# Minibinder variants against an archaeal dephospho-CoA kinase

The target is dephospho-CoA kinase from a Nitrososphaerales archaeon.

Target sequence: MKKLIKKLILVTGMPGSGKSVVREVAEELGMPVLIMGDVIREEVKKRGLKEEAKSYEFVMRDIRSKLGDQIVAKMIAKKLESIKTDIVFIDGVRSLEEVRYFKTMAKHVHILALLSPFQTRLRRLSSRNRSGDPKNEEELEERDKAELKLGLGDVIAKADYYLVNDDRPKDVFKEDAKKAIIGLVRINQIG

Starting binder sequence: QKRKLTEEEKKEFKEFFDLLKAIQRDPEVREKFRNDPELRKKMAKFFKKYYYYFFKYKSYYELLQ

Predicted structure:
Amino acid sequence: MKKLIKKLILVTGMPGSGKSVVREVAEELGMPVLIMGDVIREEVKKRGLKEEAKSYEFVMRDIRSKLGDQIVAKMIAKKLESIKTDIVFIDGVRSLEEVRYFKTMAKHVHILALLSPFQTRLRRLSSRNRSGDPKNEEELEERDKAELKLGLGDVIAKADYYLVNDDRPKDVFKEDAKKAIIGLVRINQIG
Amino acid sequence: QKRKLTEEEKKEFKEFFDLLKAIQRDPEVREKFRNDPELRKKMAKFFKKYYYYFFKYKSYYELLQ
Repeated sequence: MKKLIKKLILVTGMPGSGKSVVREVAEELGMPVLIMGDVIREEVKKRGLKEEAKSYEFVMRDIRSKLGDQIVAKMIAKKLESIKTDIVFIDGVRSLEEVRYFKTMAKHVHILALLSPFQTRLRRLSSRNRSGDPKNEEELEERDKAELKLGLGDVIAKADYYLVNDDRPKDVFKEDAKKAIIGLVRINQIG
Repeated sequence: QKRKLTEEEKKEFKEFFDLLKAIQRDPEVREKFRNDPELRKKMAKFFKKYYYYFFKYKSYYELLQ
């Protein structure tokens, strides 16, 4: 990286935890969001695999086992080269190795973790039509295990902010997310 | 296979769950948490100990009953 980004806000959480609401808020506030899972979805398509949860989970692990724990972060880094704003959100960070790589690319790196109960996450994923998403309880359970094996739990444990997204209305959660994002944006601001 | 939490574990879970809610809702608590390395270490240990219960249960409140 030739030029450090001023700030990266890394968003983590189990599938269906509400990261899309955080993305919506960040975009409304004028900050671009890069989604790490899209790299995996693109690779599933490139390999000609069926666009389903099992393919996503396989590629998610396979690319890292073959090309290293930082490969997805490096692919996201290429996308950062075309972004001119001072603050960028990166959605879907899954390991401390990825966090470590992103810390070489920005003056400030902060981690926002979303926490949501299993059944709430299952309901959201079942109503959302994204390729590679778990469709039922068994698939979500397997996805959660795969995410934890990659290190997602360790990233959550190191977060600077936590957002609990339980049974409260979406508008209430969205306002909470906005407050957290504004706070993260203001950290280390001078003037 | 979930095991039932001991009474000591329920108390610890409640303490850290209340802290999570306070971080979400109170800017002074958020700032103190971010700047307190010992509290951050405790939170990290809490998540490592209770990962299964955080992600598996229907409601975090059920763990405290």

All structures and effects described here are computed rather than measured, and real binding may differ.

## 1. Binder positions 40, 51, 55 and 56

Combining Arg40→His, Tyr51→Trp, Phe55→Ala and Lys56→Ser in helix 3 is predicted to impair binding. In the starting design, Arg40 and Lys56 form salt bridges with the target's Asp160 and Glu141, Tyr51 rests on target Leu148, and Phe55 covers target Met14 and Ile156. The variant cannot be placed reliably on the target. Losing both charge pairs and a large hydrophobic anchor could explain this, but the effects cannot be separated. The starting design remains the parent.

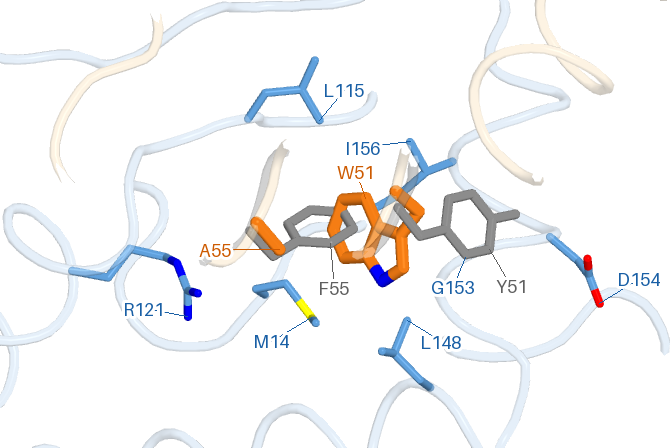
Phe55→Ala and Tyr51→Trp near target Met14, Leu148 and Ile156, with old side chains in gray, new ones in orange and target residues in blue. Each close-up shows one of several predicted models, with close polar atoms joined by dashes; the text follows the consensus of the predictions, so the two can differ.

## 2. Binder position 17

Phe17→Tyr, in helix 1, leaves predicted binding essentially unchanged. The ring still lies against target Val164, and its new hydroxyl hydrogen-bonds to target Asp166, while binder Ala44 loses contact with target Ala157. The added bond may merely replace bonds to water. Phe17 stays.

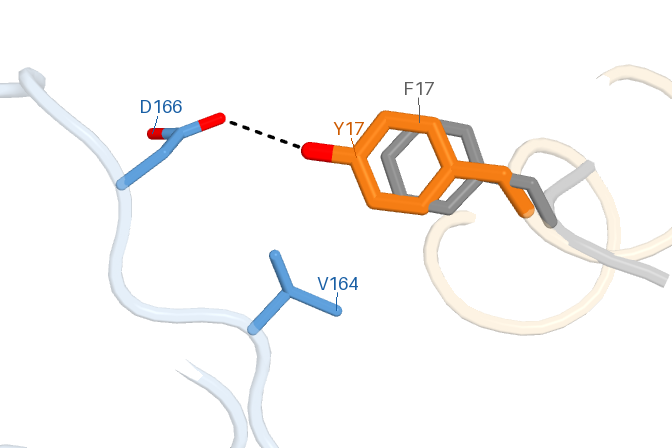
Phe17→Tyr with target Val164 and Asp166.

## 3. Binder position 56

The helix 3 mutation Lys56→Phe is predicted to improve binding. The salt bridge to target Glu141 gives way to packing against the target's Glu141, Asp144, Lys145 and Leu148, and neighboring binder Phe55 now also reaches Leu148. Charged side chains have nonpolar stems, and covering these along with the leucine is probably worth more than an exposed ion pair. This variant becomes the parent.

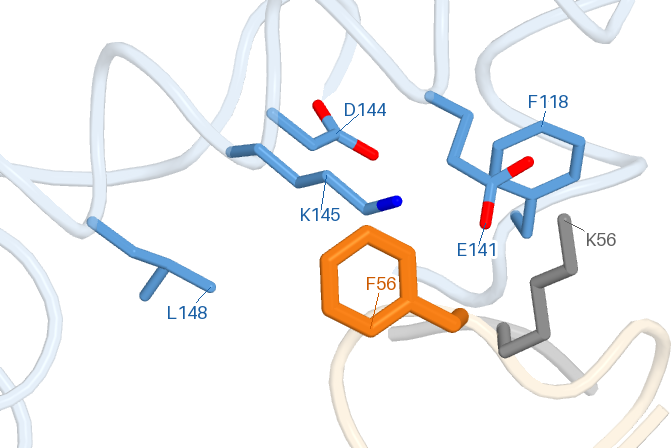
Lys56→Phe with target Phe118, Glu141, Asp144, Lys145 and Leu148.

## 4. Binder positions 1, 41, 54 and 57

With Gln1→Met, Lys41→Glu, Phe54→Leu and Tyr57→Ala, the variant comes out ahead in the prediction. Positions 1 and 41 have no stable target contact before or after. Leu54 gives up the phenylalanine's packing on target Leu115 and only grazes target Ser116. In the loop, Ala57 keeps the main-chain hydrogen bond to target Phe118, which needs no large side chain. The contacts do not explain the gain, and all four mutations are carried forward.

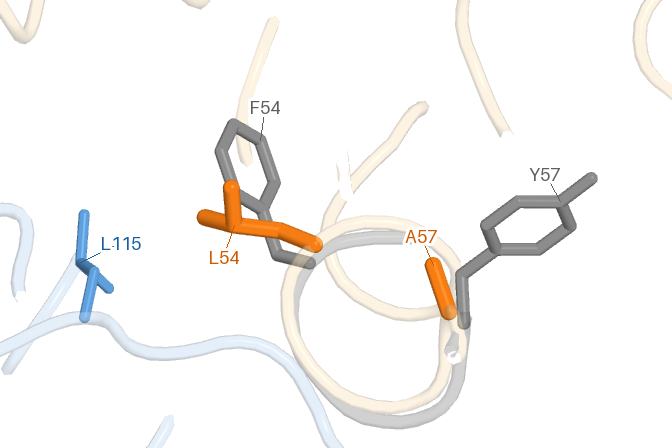
Tyr57→Ala and Phe54→Leu with target Leu115.

## 5. Binder position 40

Arg40→Glu is predicted to diminish binding sharply. The parent's arginine pairs with target Asp160 and donates a hydrogen bond to the backbone of target Lys158. Glutamate makes no lasting contact: it cannot donate that bond, and its charge is likely repelled by the aspartate. Arg40 is retained.

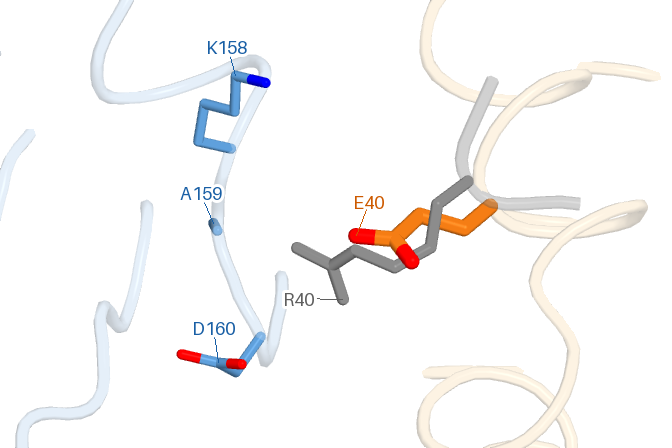
Arg40→Glu with target Lys158, Ala159 and Asp160.

## 6. Binder positions 14, 20, 54 and 57

The variant carrying Lys14→Tyr, Leu20→Met, Leu54→Phe and Ala57→Tyr comes out far behind in the prediction. Position 14 stays clear of the target, and Met20 adds target Leu115 to the existing contact with target Tyr162. The restored Phe54 and Tyr57 only skim the target around Pro117 and Phe118, and position 57 no longer shows its backbone bond to Phe118. The two rings may hinder the close approach of the main chains, although the starting design makes that bond with both present. The parent is unchanged.

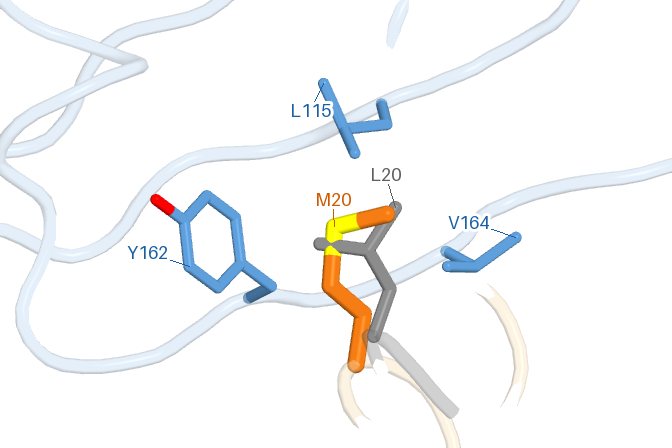
Leu20→Met with target Leu115, Tyr162 and Val164.

## 7. Binder positions 24, 47, 55 and 58

Together, Gln24→Val, Phe47→Met, Phe55→Trp and Lys58→Gly are predicted to impair binding severely. In the parent, Gln24 hydrogen-bonds to target Asp176 and the backbone of target Val164, both phenylalanines sit on hydrophobic surface that includes target Ile156, and Lys58 lies along target Gln119. No dependable arrangement emerges for the variant. Valine cannot supply glutamine's bonds and tryptophan may be too large for its site, but neither explanation is tested alone. None of the four is kept.

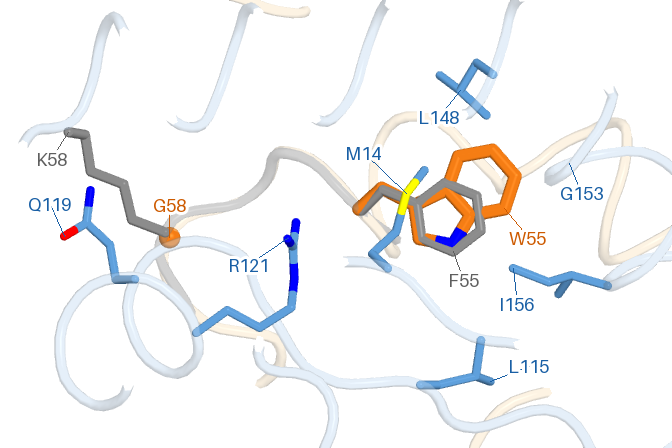
Phe55→Trp and Lys58→Gly with target Met14, Gln119, Arg121, Leu148 and Ile156.

## 8. Binder positions 30, 40, 59 and 60

Arg30→Thr, Arg40→Lys, Ser59→Met and Tyr60→Ile put the variant far behind in the prediction. The parent's Arg30 packs against and hydrogen-bonds to target Tyr161, Ser59 brushes target Pro117, and Tyr60 contacts that proline and target Val164. The variant's position on the target is uncertain. Lysine preserves the charge at position 40 but lacks arginine's branched set of hydrogen-bond donors, and the shorter residues at 30 and 60 could equally be responsible. The parent stands.

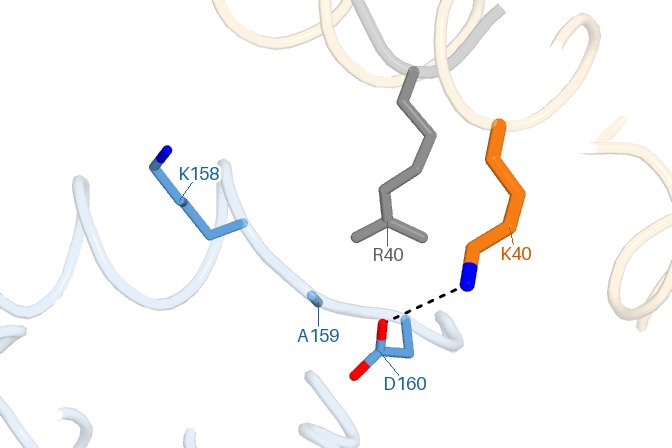
Arg40→Lys with target Lys158, Ala159 and Asp160.

## 9. Binder position 47

On its own, Phe47→Ala is predicted to diminish binding. The phenylalanine spans the target's Leu115, Ile156, Ala157 and Tyr162, whereas alanine reaches only Ala157. Binder Leu20 and Gln24 gain some packing, but binder Arg40 loses its bond to the backbone of target Lys158. A methyl group seems too small to cover this hydrophobic patch, and the mutation is dropped.

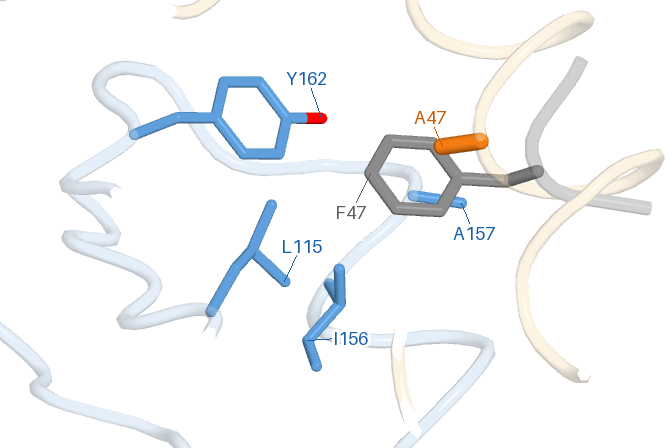
Phe47→Ala with target Leu115, Ile156, Ala157 and Tyr162.

## 10. Binder positions 21, 34, 47 and 60

The combination of Lys21→Arg, Arg34→Met, Phe47→Asp and Tyr60→Phe is predicted to impair binding greatly. In the parent, Lys21 just reaches target Val164, Arg34 leans on target Ile187, and Tyr60 rests on target Pro117 and Val164. The variant has no well-defined binding position. Asp47 is a plausible cause, since burying a carboxylate on the hydrophobic patch would be costly, but the other mutations may contribute. The parent is retained.

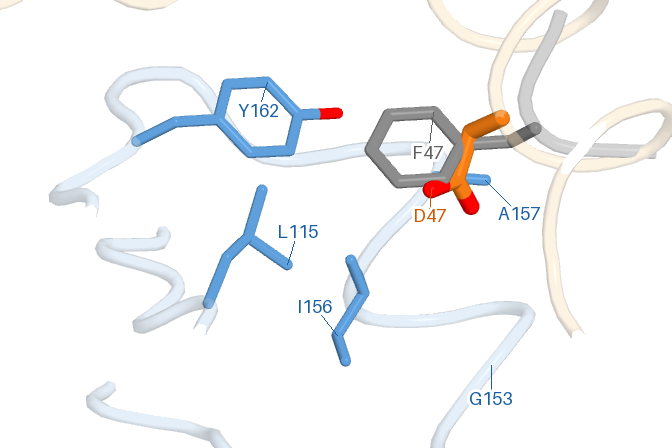
Phe47→Asp with target Leu115, Ile156, Ala157 and Tyr162.

## 11. Binder positions 56 and 58

Pairing Phe56→Leu with Lys58→Leu leaves the variant far behind in the prediction. Leu56 still touches target Asp144 and Leu148 and picks up target Lys145, but loses the ring's contact with target Phe118. Leu58 loses both the packing and the main-chain bond that lysine has with target Gln119. The backbone bonds from binder Ala57 to target Phe118 and from binder Arg40 to target Lys158 also disappear. Either mutation may unseat the loop after helix 3, and neither is adopted.

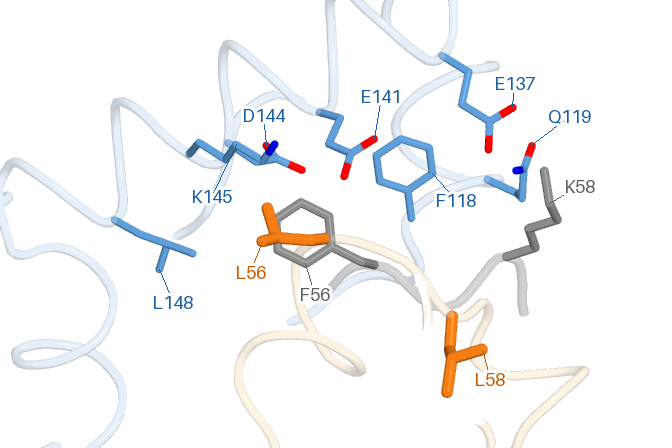
Phe56→Leu and Lys58→Leu with target Phe118, Gln119, Asp144, Lys145 and Leu148.

## 12. Binder positions 20 and 47

Leu20→Ile with Phe47→Val is predicted to boost binding. Ile20 preserves the contact with target Tyr162, while Val47 holds target Ile156 and Ala157 but releases Leu115 and Tyr162. Binder Phe16, Phe33 and Ala44 gain packing on the target's Leu115, Asp160 and Ala157, respectively. In exchange, binder Gln24 and Arg30 lose hydrogen bonds to target Val164 and Tyr161. Valine may let the helices settle differently while covering more of the patch than alanine does, though its contribution cannot be separated from that of Ile20. Both mutations enter the parent.

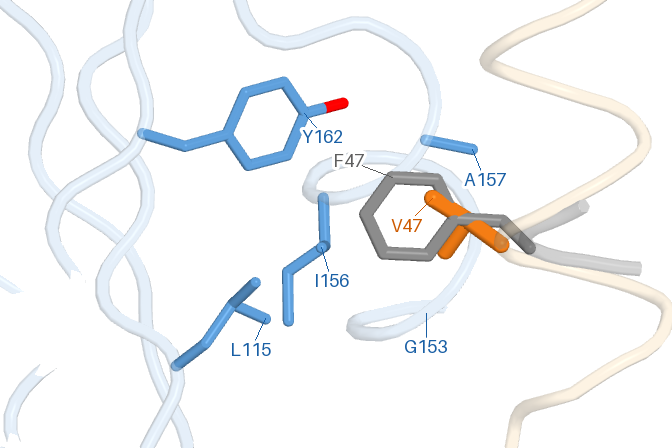
Phe47→Val with target Leu115, Ile156, Ala157 and Tyr162.

## 13. Binder position 40

Introduced into the new parent, Arg40→Glu is again predicted to diminish binding steeply. Glutamate makes only glancing contact with target Lys158, in place of the arginine's bond to that residue's backbone and its salt bridge with target Asp160. The same result in two backgrounds suggests that this target loop needs a positively charged hydrogen-bond donor. Arg40 stays.

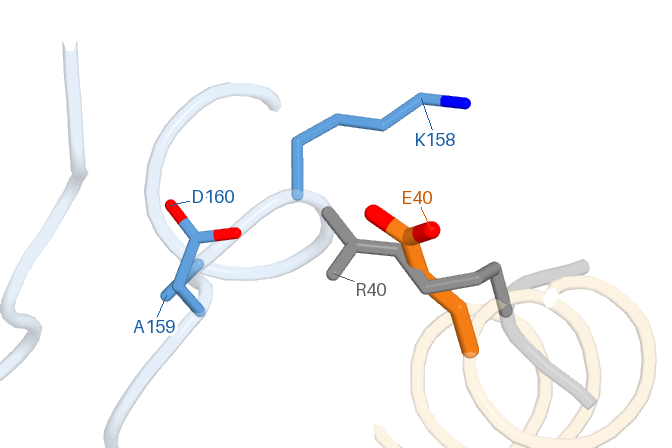
Arg40→Glu with target Lys158, Ala159 and Asp160.

## 14. Binder positions 17, 20, 47 and 58

A variant with Phe17→His, Ile20→Met, Val47→Phe and Lys58→Met comes out far behind in the prediction. Met20 and Phe47 both reach target Leu115, and Phe47 regains target Tyr162. However, His17 loses target Val164 and Met58 loses target Gln119, while binder Phe16 leaves target Leu115 and binder Tyr60 leaves target Ser116. Fuller packing in the center apparently fails to offset the losses around it. The parent does not change.

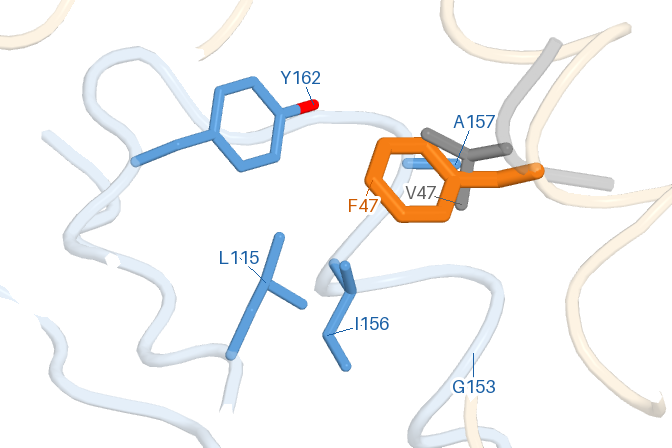
Val47→Phe with target Leu115, Ile156, Ala157 and Tyr162.

## 15. Binder positions 21 and 34

Lys21→Leu and Arg34→Gln together are predicted to impair binding. Leu21 makes a new contact with target Val164. In helix 2, Gln34 stays on target Ile187 and trades the arginine's packing on target Asp160 for a hydrogen bond to its backbone. Helix 1 contacts also shift, with binder Ile20 replacing Phe16 on target Leu115. Removing two positive charges may matter, especially the one beside Asp160, but the contacts give no clear cause. Both mutations are discarded.

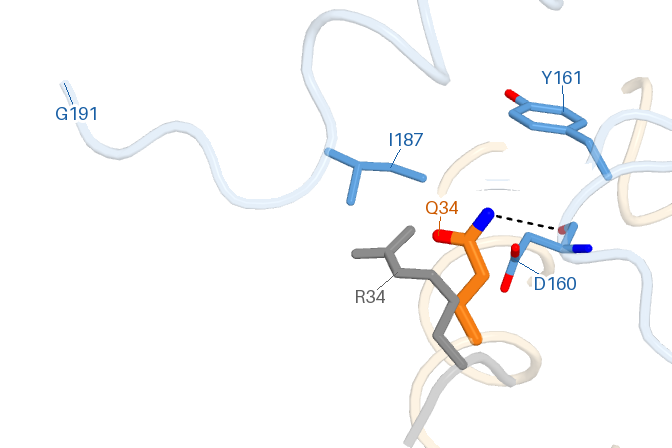
Arg34→Gln with target Asp160, Tyr161 and Ile187.

## 16. Binder positions 34 and 62

When Arg34→Gln is paired with Glu62→Lys, the variant comes out behind in the prediction. Gln34 keeps target Ile187 but no longer touches target Asp160, and position 62 in helix 4 has no stable target contact in either form. As this and the previous variant share Gln34, a long, positive side chain is probably preferred beside the aspartate, although the mutation is never tested alone. The parent is kept.

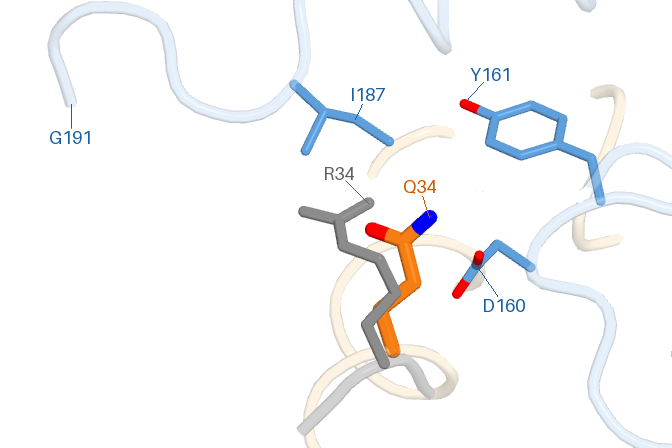
Arg34→Gln with target Asp160, Tyr161 and Ile187.

## 17. Binder positions 20, 23, 40 and 51

The set Ile20→Met, Ile23→Tyr, Arg40→Val and Tyr51→Phe is predicted to diminish binding greatly. Met20 and Tyr23 maintain the contacts with target Tyr162 and Tyr161, but Val40 loses the bonds to target Lys158 and Asp160. Phe51 packs on target Leu148 and Gly153 and, lacking a hydroxyl, forfeits the tyrosine's hydrogen bonds to target Gly153 and Asp154. Binder Arg30, Phe33 and Arg34 also lose packing on target Asp160 or Tyr161. The loss of polar anchors at 40 and 51 is the likeliest explanation, and the variant is not carried forward.

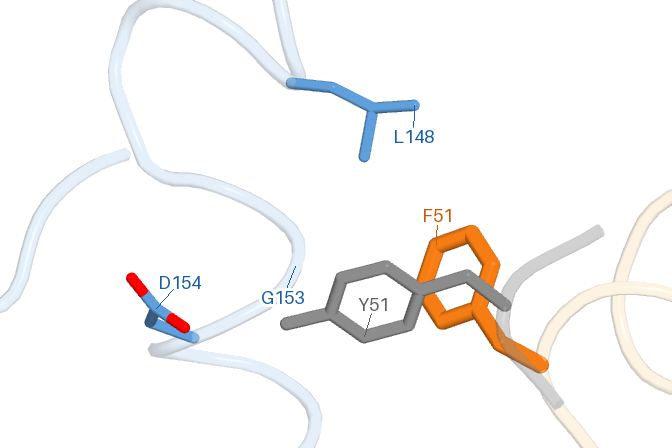
Tyr51→Phe with target Leu148, Gly153 and Asp154.

## The best design and what the predictions favor

The best design is variant 12, which carries Gln1→Met, Leu20→Ile, Lys41→Glu, Phe47→Val, Phe54→Leu, Lys56→Phe and Tyr57→Ala. It comes out far ahead of the starting design in the prediction, and its interface is modeled with confidence.

Final binder sequence: MKRKLTEEEKKEFKEFFDLIKAIQRDPEVREKFRNDPELREKMAKFVKKYYYYLFFAKSYYELLQ

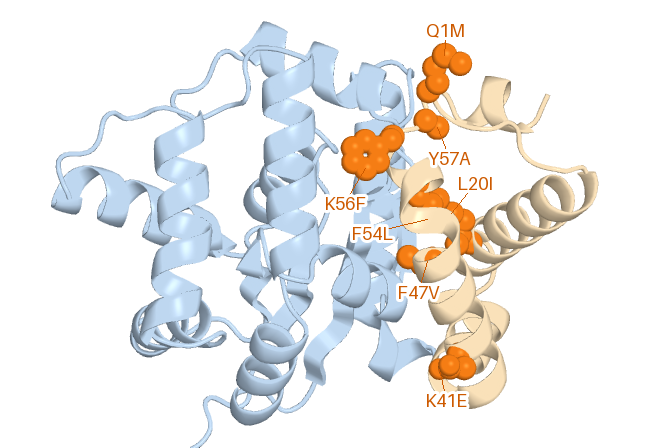
The final complex, with the target in pale blue, the binder in pale orange and side chains that differ from the start as orange spheres.

The predictions favor a hydrophobic center on the target's Leu115, Ile156, Ala157, Tyr162 and Val164, supplied by binder Phe16, Phe17, Ile20, Met43, Ala44 and Val47. Bigger is not necessarily better here: valine at 47, together with Ile20, is preferred to the original pair, although alanine appears too small. Nearby, binder Phe55 covers target Met14, Leu148 and Ile156, and the ring of binder Phe56 suits the surface of target Phe118, Glu141 and Asp144.

Polar anchors surround this center. The best supported is binder Arg40, which engages target Asp160 and the Lys158 backbone. Evidence from combined mutations also favors binder Arg34 beside target Asp160, and binder Tyr51 with its hydroxyl toward target Gly153 and Asp154. Binder Gln24 bonds to the backbone of target Tyr162, while binder Ala57, Lys58 and Tyr60 hold the target's Ser116–Gln119 stretch through packing and backbone bonds.

The predictions argue most clearly against a negative charge at binder position 40 and against trimming position 47 to alanine. More tentatively, they disfavor a charge at 47, methionine at 20, bulky rings at 54 and 57, and replacing Phe55 or Lys58.